Editing a nanobody against a Streptomycetaceae monooxygenase

The target is an antibiotic biosynthesis monooxygenase from Streptomycetaceae: MSVQATNTFHTKPGRAGELISTLRRVLPDTLTHGGCEEIRLWRDQDDEDRVVSITRWTTRGDYESYLTWREGTGDTAMFRELLTEDMEVRYYDEVFTAEA

The starting nanobody, numbered sequentially rather than by an antibody scheme: QVQLQESGGGLVQAGGSLRLSCAASGRTDSILVVGWFRQAPGKEREFVATIFSDLLFSYYTDSVKGRFTISRDNAKNTVYLQMNSLKPDDTAVYYCAALTQGGLGITEPDGYDYWGQGTQVTVSS

Predicted starting complex, target first:
Amino acid sequence: MSVQATNTFHTKPGRAGELISTLRRVLPDTLTHGGCEEIRLWRDQDDEDRVVSITRWTTRGDYESYLTWREGTGDTAMFRELLTEDMEVRYYDEVFTAEA
Amino acid sequence: QVQLQESGGGLVQAGGSLRLSCAASGRTDSILVVGWFRQAPGKEREFVATIFSDLLFSYYTDSVKGRFTISRDNAKNTVYLQMNSLKPDDTAVYYCAALTQGGLGITEPDGYDYWGQGTQVTVSS
Repeated sequence: MSVQATNTFHTKPGRAGELISTLRRVLPDTLTHGGCEEIRLWRDQDDEDRVVSITRWTTRGDYESYLTWREGTGDTAMFRELLTEDMEVRYYDEVFTAEA
Repeated sequence: QVQLQESGGGLVQAGGSLRLSCAASGRTDSILVVGWFRQAPGKEREFVATIFSDLLFSYYTDSVKGRFTISRDNAKNTVYLQMNSLKPDDTAVYYCAALTQGGLGITEPDGYDYWGQGTQVTVSS
């Protein structure tokens, strides 16, 4: 059963656009990594400095190996300057789906 | 190459706290992830907690969640493990380890290529 991973970013005031620009550039190659099924990037409507990536993976282990791979690329080196706190990652099993 | 040195172990009463330090030297810019593992007598080395360098992301094994906190001081190239509400079952040699090769899992010892010598933590009842 596939796993949904959410990764929540909190940026410094006014810095979410920089984070989003970086993620738009680097996230698409995540689809070439084993086990990645879907990527969505969302911005909070009430807190413009809060951004969430929502990704689906064949297994949790695939996502975790992707994270060490991404760390090794250097693409996320600027996160320390942009973020006010650690990323929050949560893992979900799908309980129910309804489609239109 | 990376050298790791643990410190902060010792004897503590159940319910007490300790802070372990893992000081890194050498090619510290190659470190992707630092992990803490522990090994009790007669048991396999088991994953405790891990922290990423750039992603600012931390993981914990279930038995330590809410009691242990991993953190990093980049100016000192040091990772800390704050251990609160210690239990006798936490008694072990604690090792820090560095993962320098991307694409590896974070909870398995085999993915980590540099290890410290370990620091003993003993929790008495």

Every structure and outcome here reflects a model's prediction, and none comes from a lab measurement.

1. The first candidate is D54T. The binder's Asp54, in CDR2, forms a salt bridge with target Arg80 and touches Ala77, but also lies against the like-charged Glu71. The D54T variant is predicted to bind more strongly than the starting design, and carries forward. Thr54 keeps the backbone hydrogen bond to Glu71 and adds hydrogen bonds to Glu71 and Thr76. These, plus relief from repulsion, probably outweigh the lost salt bridge.

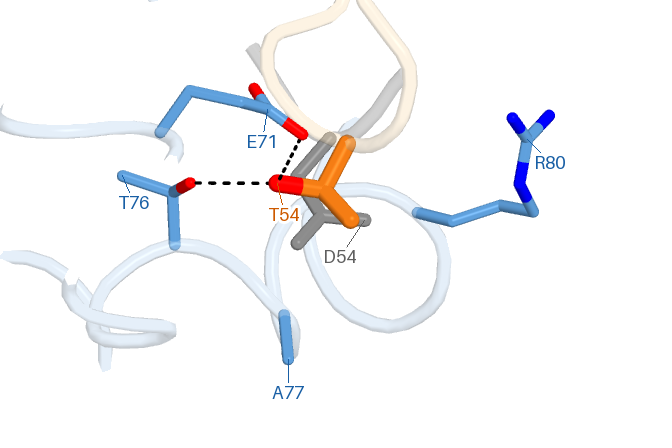
D54T, with the old side chain gray, the new one orange, and target Glu71, Thr76, Ala77 and Arg80 blue. Here and below, any dashes link polar atoms that lie close in one sampled model; the text counts only contacts that most of the models share.

2. F52Y and L99F enlarge two binder residues: Phe52 in CDR2, which rests on target Leu67, Thr68 and Glu71, and Leu99 in CDR3, which also meets Thr68. The prediction is that the pair greatly weakens binding. No reliable bound arrangement emerges. Crowding around Thr68 is plausible, but neither edit can be singled out.

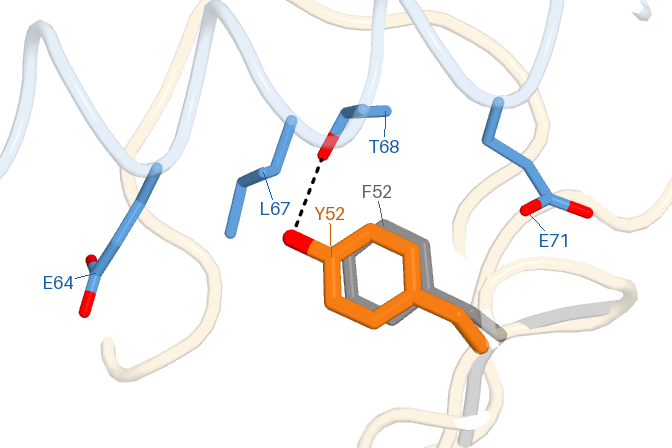
F52Y beside target Glu64, Leu67, Thr68 and Glu71.

3. Consider L32V, L56A, G103F and L104P. Leu32 in CDR1 touches target Glu71 and Gly72. Leu56 in CDR2 nestles against Phe79, Arg80, Leu83 and Asp86, with a backbone hydrogen bond to Met87. In CDR3, the backbones of Gly103 and Leu104 bond to Thr68. Relative to the best design so far, predicted affinity drops sharply. The model cannot place this binder with confidence. Alanine removes hydrophobic surface and proline lacks a backbone NH, though any of the four edits could be responsible.

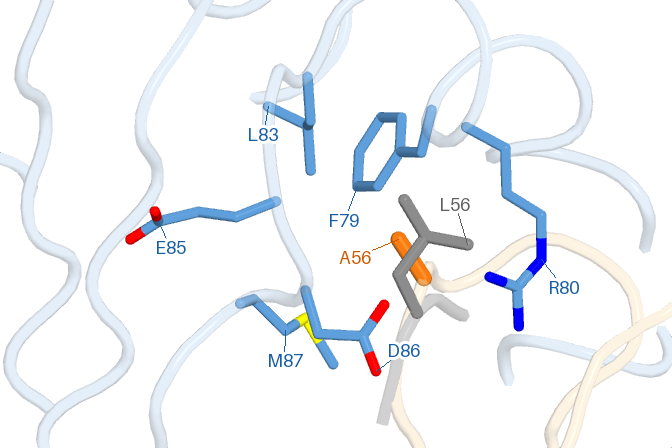
L56A among target Phe79, Arg80, Leu83, Asp86 and Met87.

4. This candidate combines T54L, S58T, L104A and G105R. Thr54 hydrogen-bonds to target Glu71 and Thr76, Leu104 bonds to Thr68 through its backbone, and neither Ser58 nor Gly105 has a consistent partner. The variant is a stronger predicted binder and becomes the best design so far. Leu54 lies against Glu71, Gly74 and Ala77, Thr58 hydrogen-bonds to Asp86, Ala104 retains the backbone bond, and Arg105 reaches Gly61, Glu64 and Ser65. The broader interface may explain the gain, which belongs to the group as a whole.

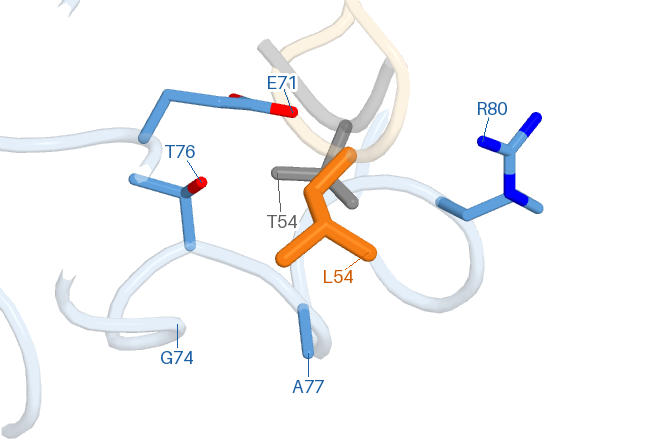
T54L with target Glu71, Gly74, Thr76, Ala77 and Arg80.

5. L32D and Y59R introduce charges where Leu32 contacts target Glu71 and Gly72, and where CDR2's Tyr59 now hydrogen-bonds to target Arg60. The model's estimate is that they weaken binding. Asp32 touches only Glu71, while Arg59 gains a salt bridge to Glu64 but sits near Arg60. The binder's Arg105 also shifts from Glu64 and Ser65 to Asp62. Each edit puts like charges together, which may cost more than the new salt bridges return.

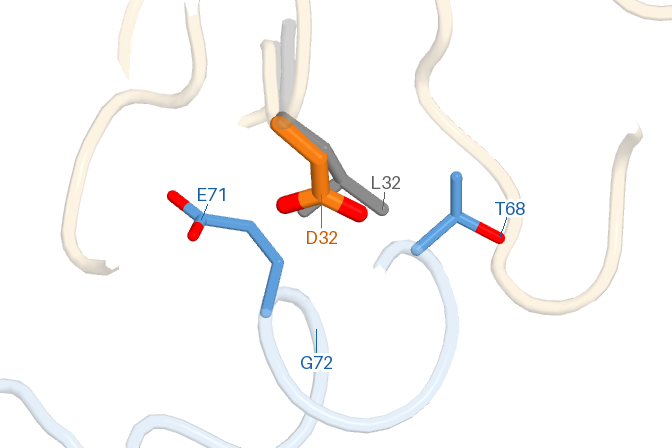
L32D near target Thr68, Glu71 and Gly72.

6. Take L55F. Leu55 in CDR2 fits against target Thr76, Phe79 and Met87, and its backbone bonds to Glu71. Compared with the best design so far, computed affinity is lowered. Phe55 keeps those contacts and adds Leu67, but the binder's Phe57 loses touch with Met87. The ring seems to gain its room at a neighbor's expense.

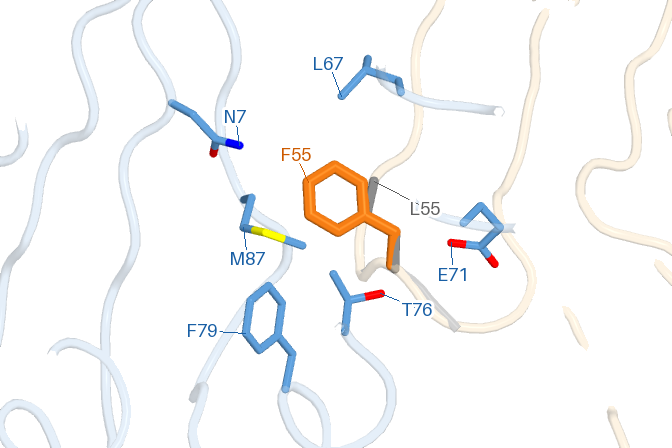
L55F with target Leu67, Glu71, Thr76, Phe79 and Met87.

7. L56G removes the side chain that meets target Phe79, Arg80, Leu83 and Asp86, at the residue whose backbone pairs with Met87. The L56G variant is predicted to be a far weaker binder, with no dependable docked structure. Glycine probably both leaves a hydrophobic patch uncovered and loosens the loop. This fits candidate 3, which also shortens Leu56.

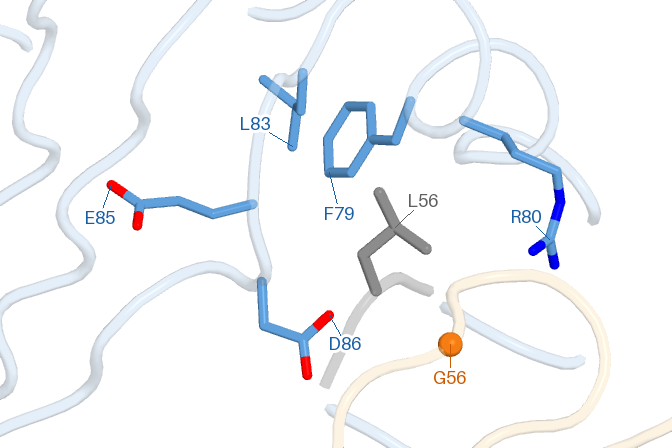
L56G overlaid on the earlier design's pose, with target Phe79, Arg80, Leu83, Glu85 and Asp86.

8. Next come F52W, L54K, L55F and G102S. Phe52 sits on target Leu67, Thr68 and Glu71, Leu54 on Glu71, Gly74 and Ala77, and Leu55 on Thr76, Phe79 and Met87. Gly102 in CDR3 only grazes Thr68 and Trp69. The prediction is that these edits severely weaken binding, and the binder's placement becomes uncertain. L55F is already unfavorable alone, and tryptophan may overfill position 52, but the individual shares are unknown.

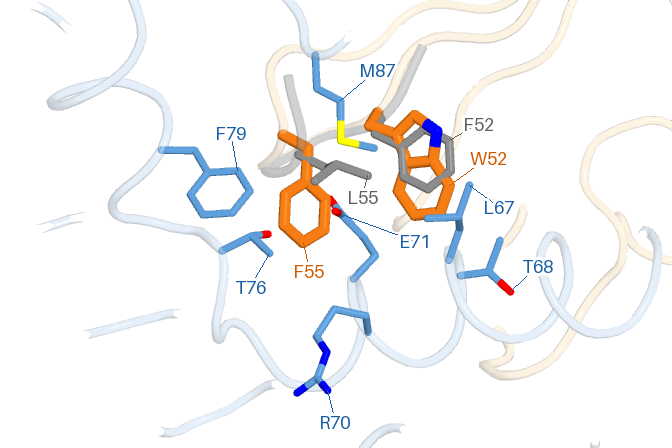
L55F and F52W overlaid on the earlier design's pose, with target Leu67, Thr68, Glu71, Thr76, Phe79 and Met87.

9. Consider F57H with T58Y, both in CDR2. Phe57 covers target Leu67, Met87 and Val89, while Thr58 hydrogen-bonds to Asp86. Modelled affinity falls far below that of the best design so far. His57 loses Leu67, and Tyr58 leans on Asp86 without the hydrogen bond. Elsewhere, the binder's Tyr59 picks up Tyr91, and Arg105 trades Glu64 for bonds to Gly61 and Asp62. Those gains apparently cannot offset poorer chemistry at two adjacent positions.

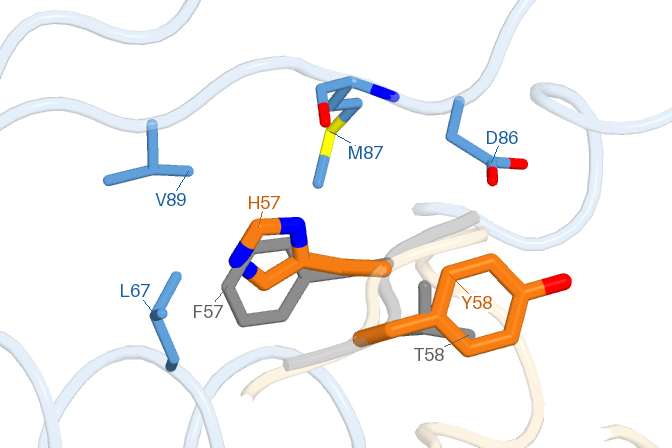
F57H and T58Y with target Leu67, Asp86, Met87 and Val89.

10. A104S adds a hydroxyl to Ala104, whose contact is a backbone hydrogen bond to target Thr68. The variant is about the same as the best design so far in predicted binding, so alanine stays. Ser104 makes the same bond, and its hydroxyl finds no target partner, which likely explains the tie.

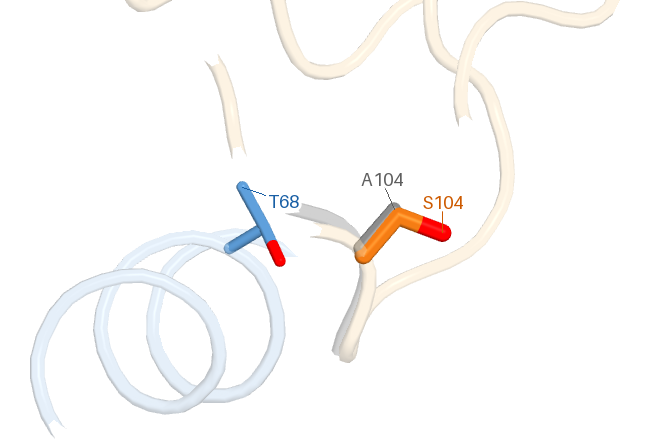
A104S beside target Thr68.

11. This candidate is F57H alone, replacing the ring that lies on target Leu67, Met87 and Val89. The model's expectation is that it weakens binding. His57 again loses Leu67, and a smaller, more polar ring presumably suits this greasy surface less well. The drop is milder than in candidate 9, suggesting that T58Y adds its own cost there.

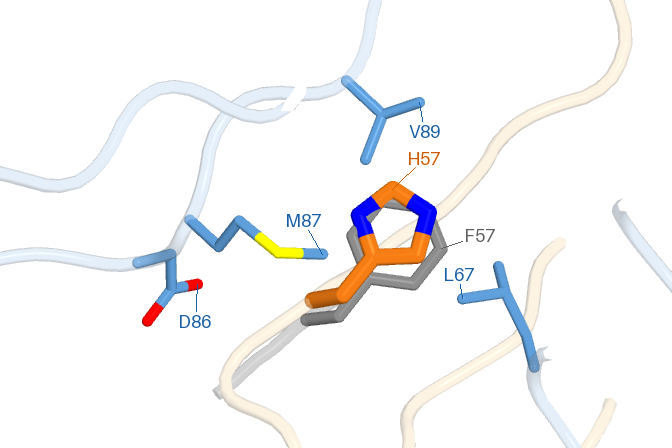
F57H with target Leu67, Asp86, Met87 and Val89.

12. Now take G103Q. The backbone of Gly103 hydrogen-bonds to target Ser65 and Thr68. Against the best design so far, predicted affinity is lowered. Gln103 preserves both bonds and reaches His33 and Trp69, but the binder's Arg105 comes away from Glu64 and Ser65. A side chain here may distort CDR3, which would also fit G103F in candidate 3.

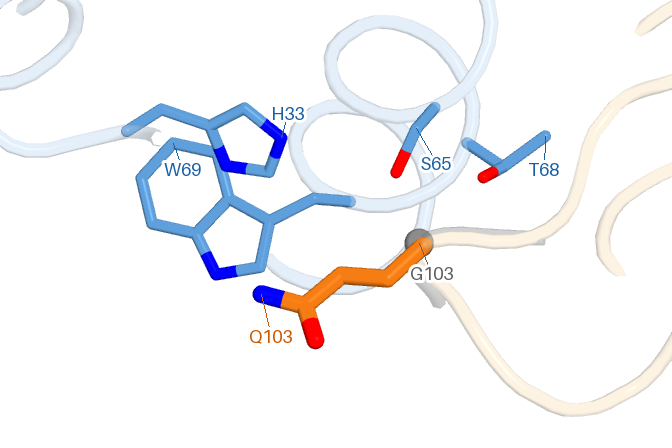
G103Q with target His33, Ser65, Thr68 and Trp69.

13. A104E places an acid at Ala104, which bonds to target Thr68 through its backbone. The A104E variant is a weaker binder in the prediction. That bond survives, and the binder's Ile106 and Thr107 even gain contacts with Glu64, so the contacts do not explain the loss. Adding negative charge near an acidic helix is one possible cause.

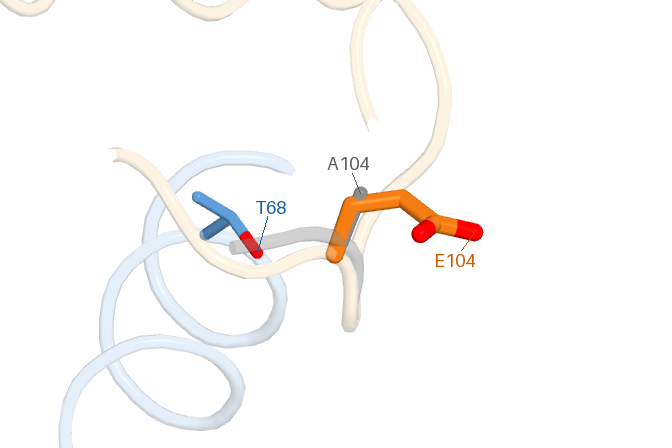
A104E beside target Thr68.

14. S53T adds a methyl group to Ser53 in CDR2, whose hydrogen bonds to target Glu71 and Arg80 involve the backbone. The prediction is that binding is essentially unchanged, and serine is retained. Thr53 makes both bonds, so the methyl seems to be tolerated without contributing anything.

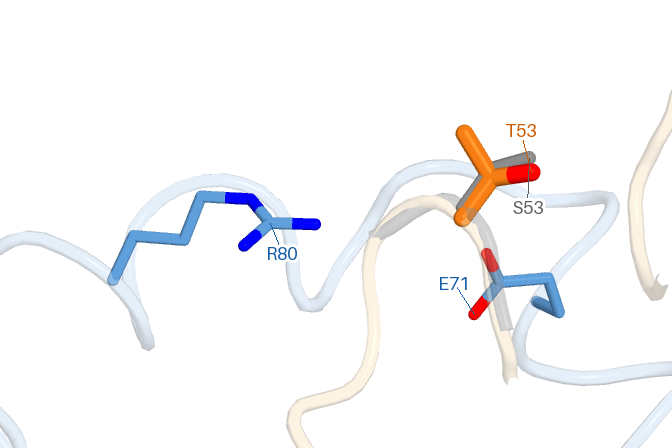
S53T with target Glu71 and Arg80.

15. Consider I106Q. Ile106 in CDR3 just brushes target Thr68. Relative to the best design so far, computed affinity is raised, and the edit is kept. Gln106 contacts Glu64, the binder's Arg105 gives up Ser65 and forms a salt bridge with Glu64, and Thr107 hydrogen-bonds to it too. Thr58 also gains a backbone bond to Asp86. A polar residue here probably helps the loop settle around the target's carboxylate.

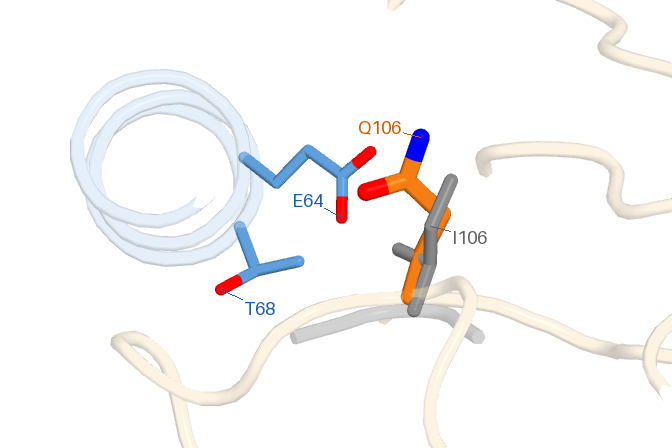
I106Q with target Glu64 and Thr68.

16. T58R and Y59V change adjacent CDR2 residues. Thr58 hydrogen-bonds to target Asp86, and Tyr59 to target Arg60. This variant is predicted to bind more strongly, and both edits are kept. Arg58 retains the backbone bond to Asp86 and adds a salt bridge. Val59 has no lasting target contact, and Gln106 and Thr107 let go of Glu64. The new charge pair is a plausible source of the gain, although neither edit is tested alone.

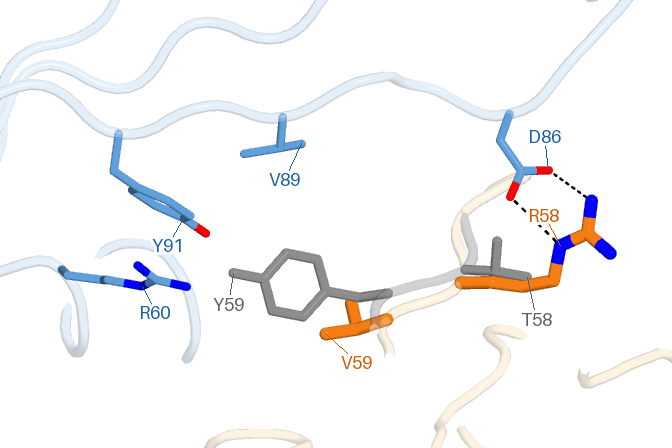
T58R and Y59V with target Arg60, Asp86, Val89 and Tyr91.

The best design overall is candidate 16, which has a confidently modelled interface and is predicted to bind far better than the start. Its net edits are D54L, S58R, Y59V, L104A, G105R and I106Q.

Final sequence: QVQLQESGGGLVQAGGSLRLSCAASGRTDSILVVGWFRQAPGKEREFVATIFSLLLFRVYTDSVKGRFTISRDNAKNTVYLQMNSLKPDDTAVYYCAALTQGGARQTEPDGYDYWGQGTQVTVSS

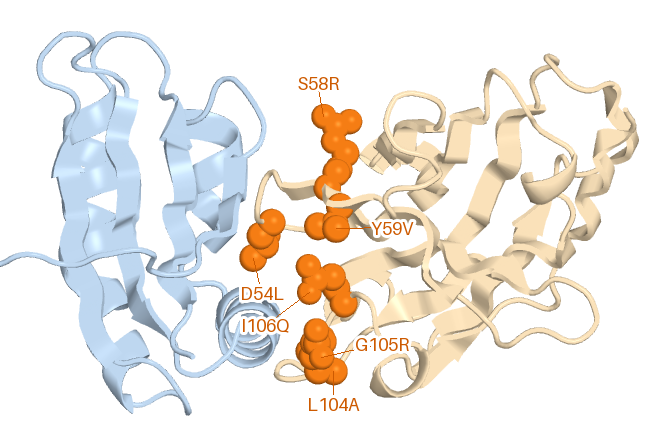
The final complex, with the target pale blue, the binder pale orange, and side chains that differ from the start as orange spheres.

For this target, the predictions favor a hydrophobic CDR2 of closely matched size. Binder Phe52 and Phe57 cover target Leu67, Leu55 fits against Thr76, Phe79 and Met87, and Leu56 rests on Arg80 and Leu83. Backbone hydrogen bonds tie this loop to Glu71, Arg80 and Met87. Position 54 does well with an uncharged residue beside Glu71, and position 53 accepts serine or threonine.

In CDR3, the predictions favor glycine at 103 and alanine or serine at 104, with their backbones bonding to Thr68, and a polar glutamine at 106. Arginines at binder positions 58 and 105 pair with target Asp86 and Glu64, though both arrive alongside other edits.

The edits to avoid, on these predictions, are stripping the side chain from 56, phenylalanine at 55, histidine at 57, a bulky residue at 103, and an acid at 54 or 104. Larger rings at 52 and 99, and like-charge pairings at 32 and 59, are also suspect, but that evidence comes only from combined edits.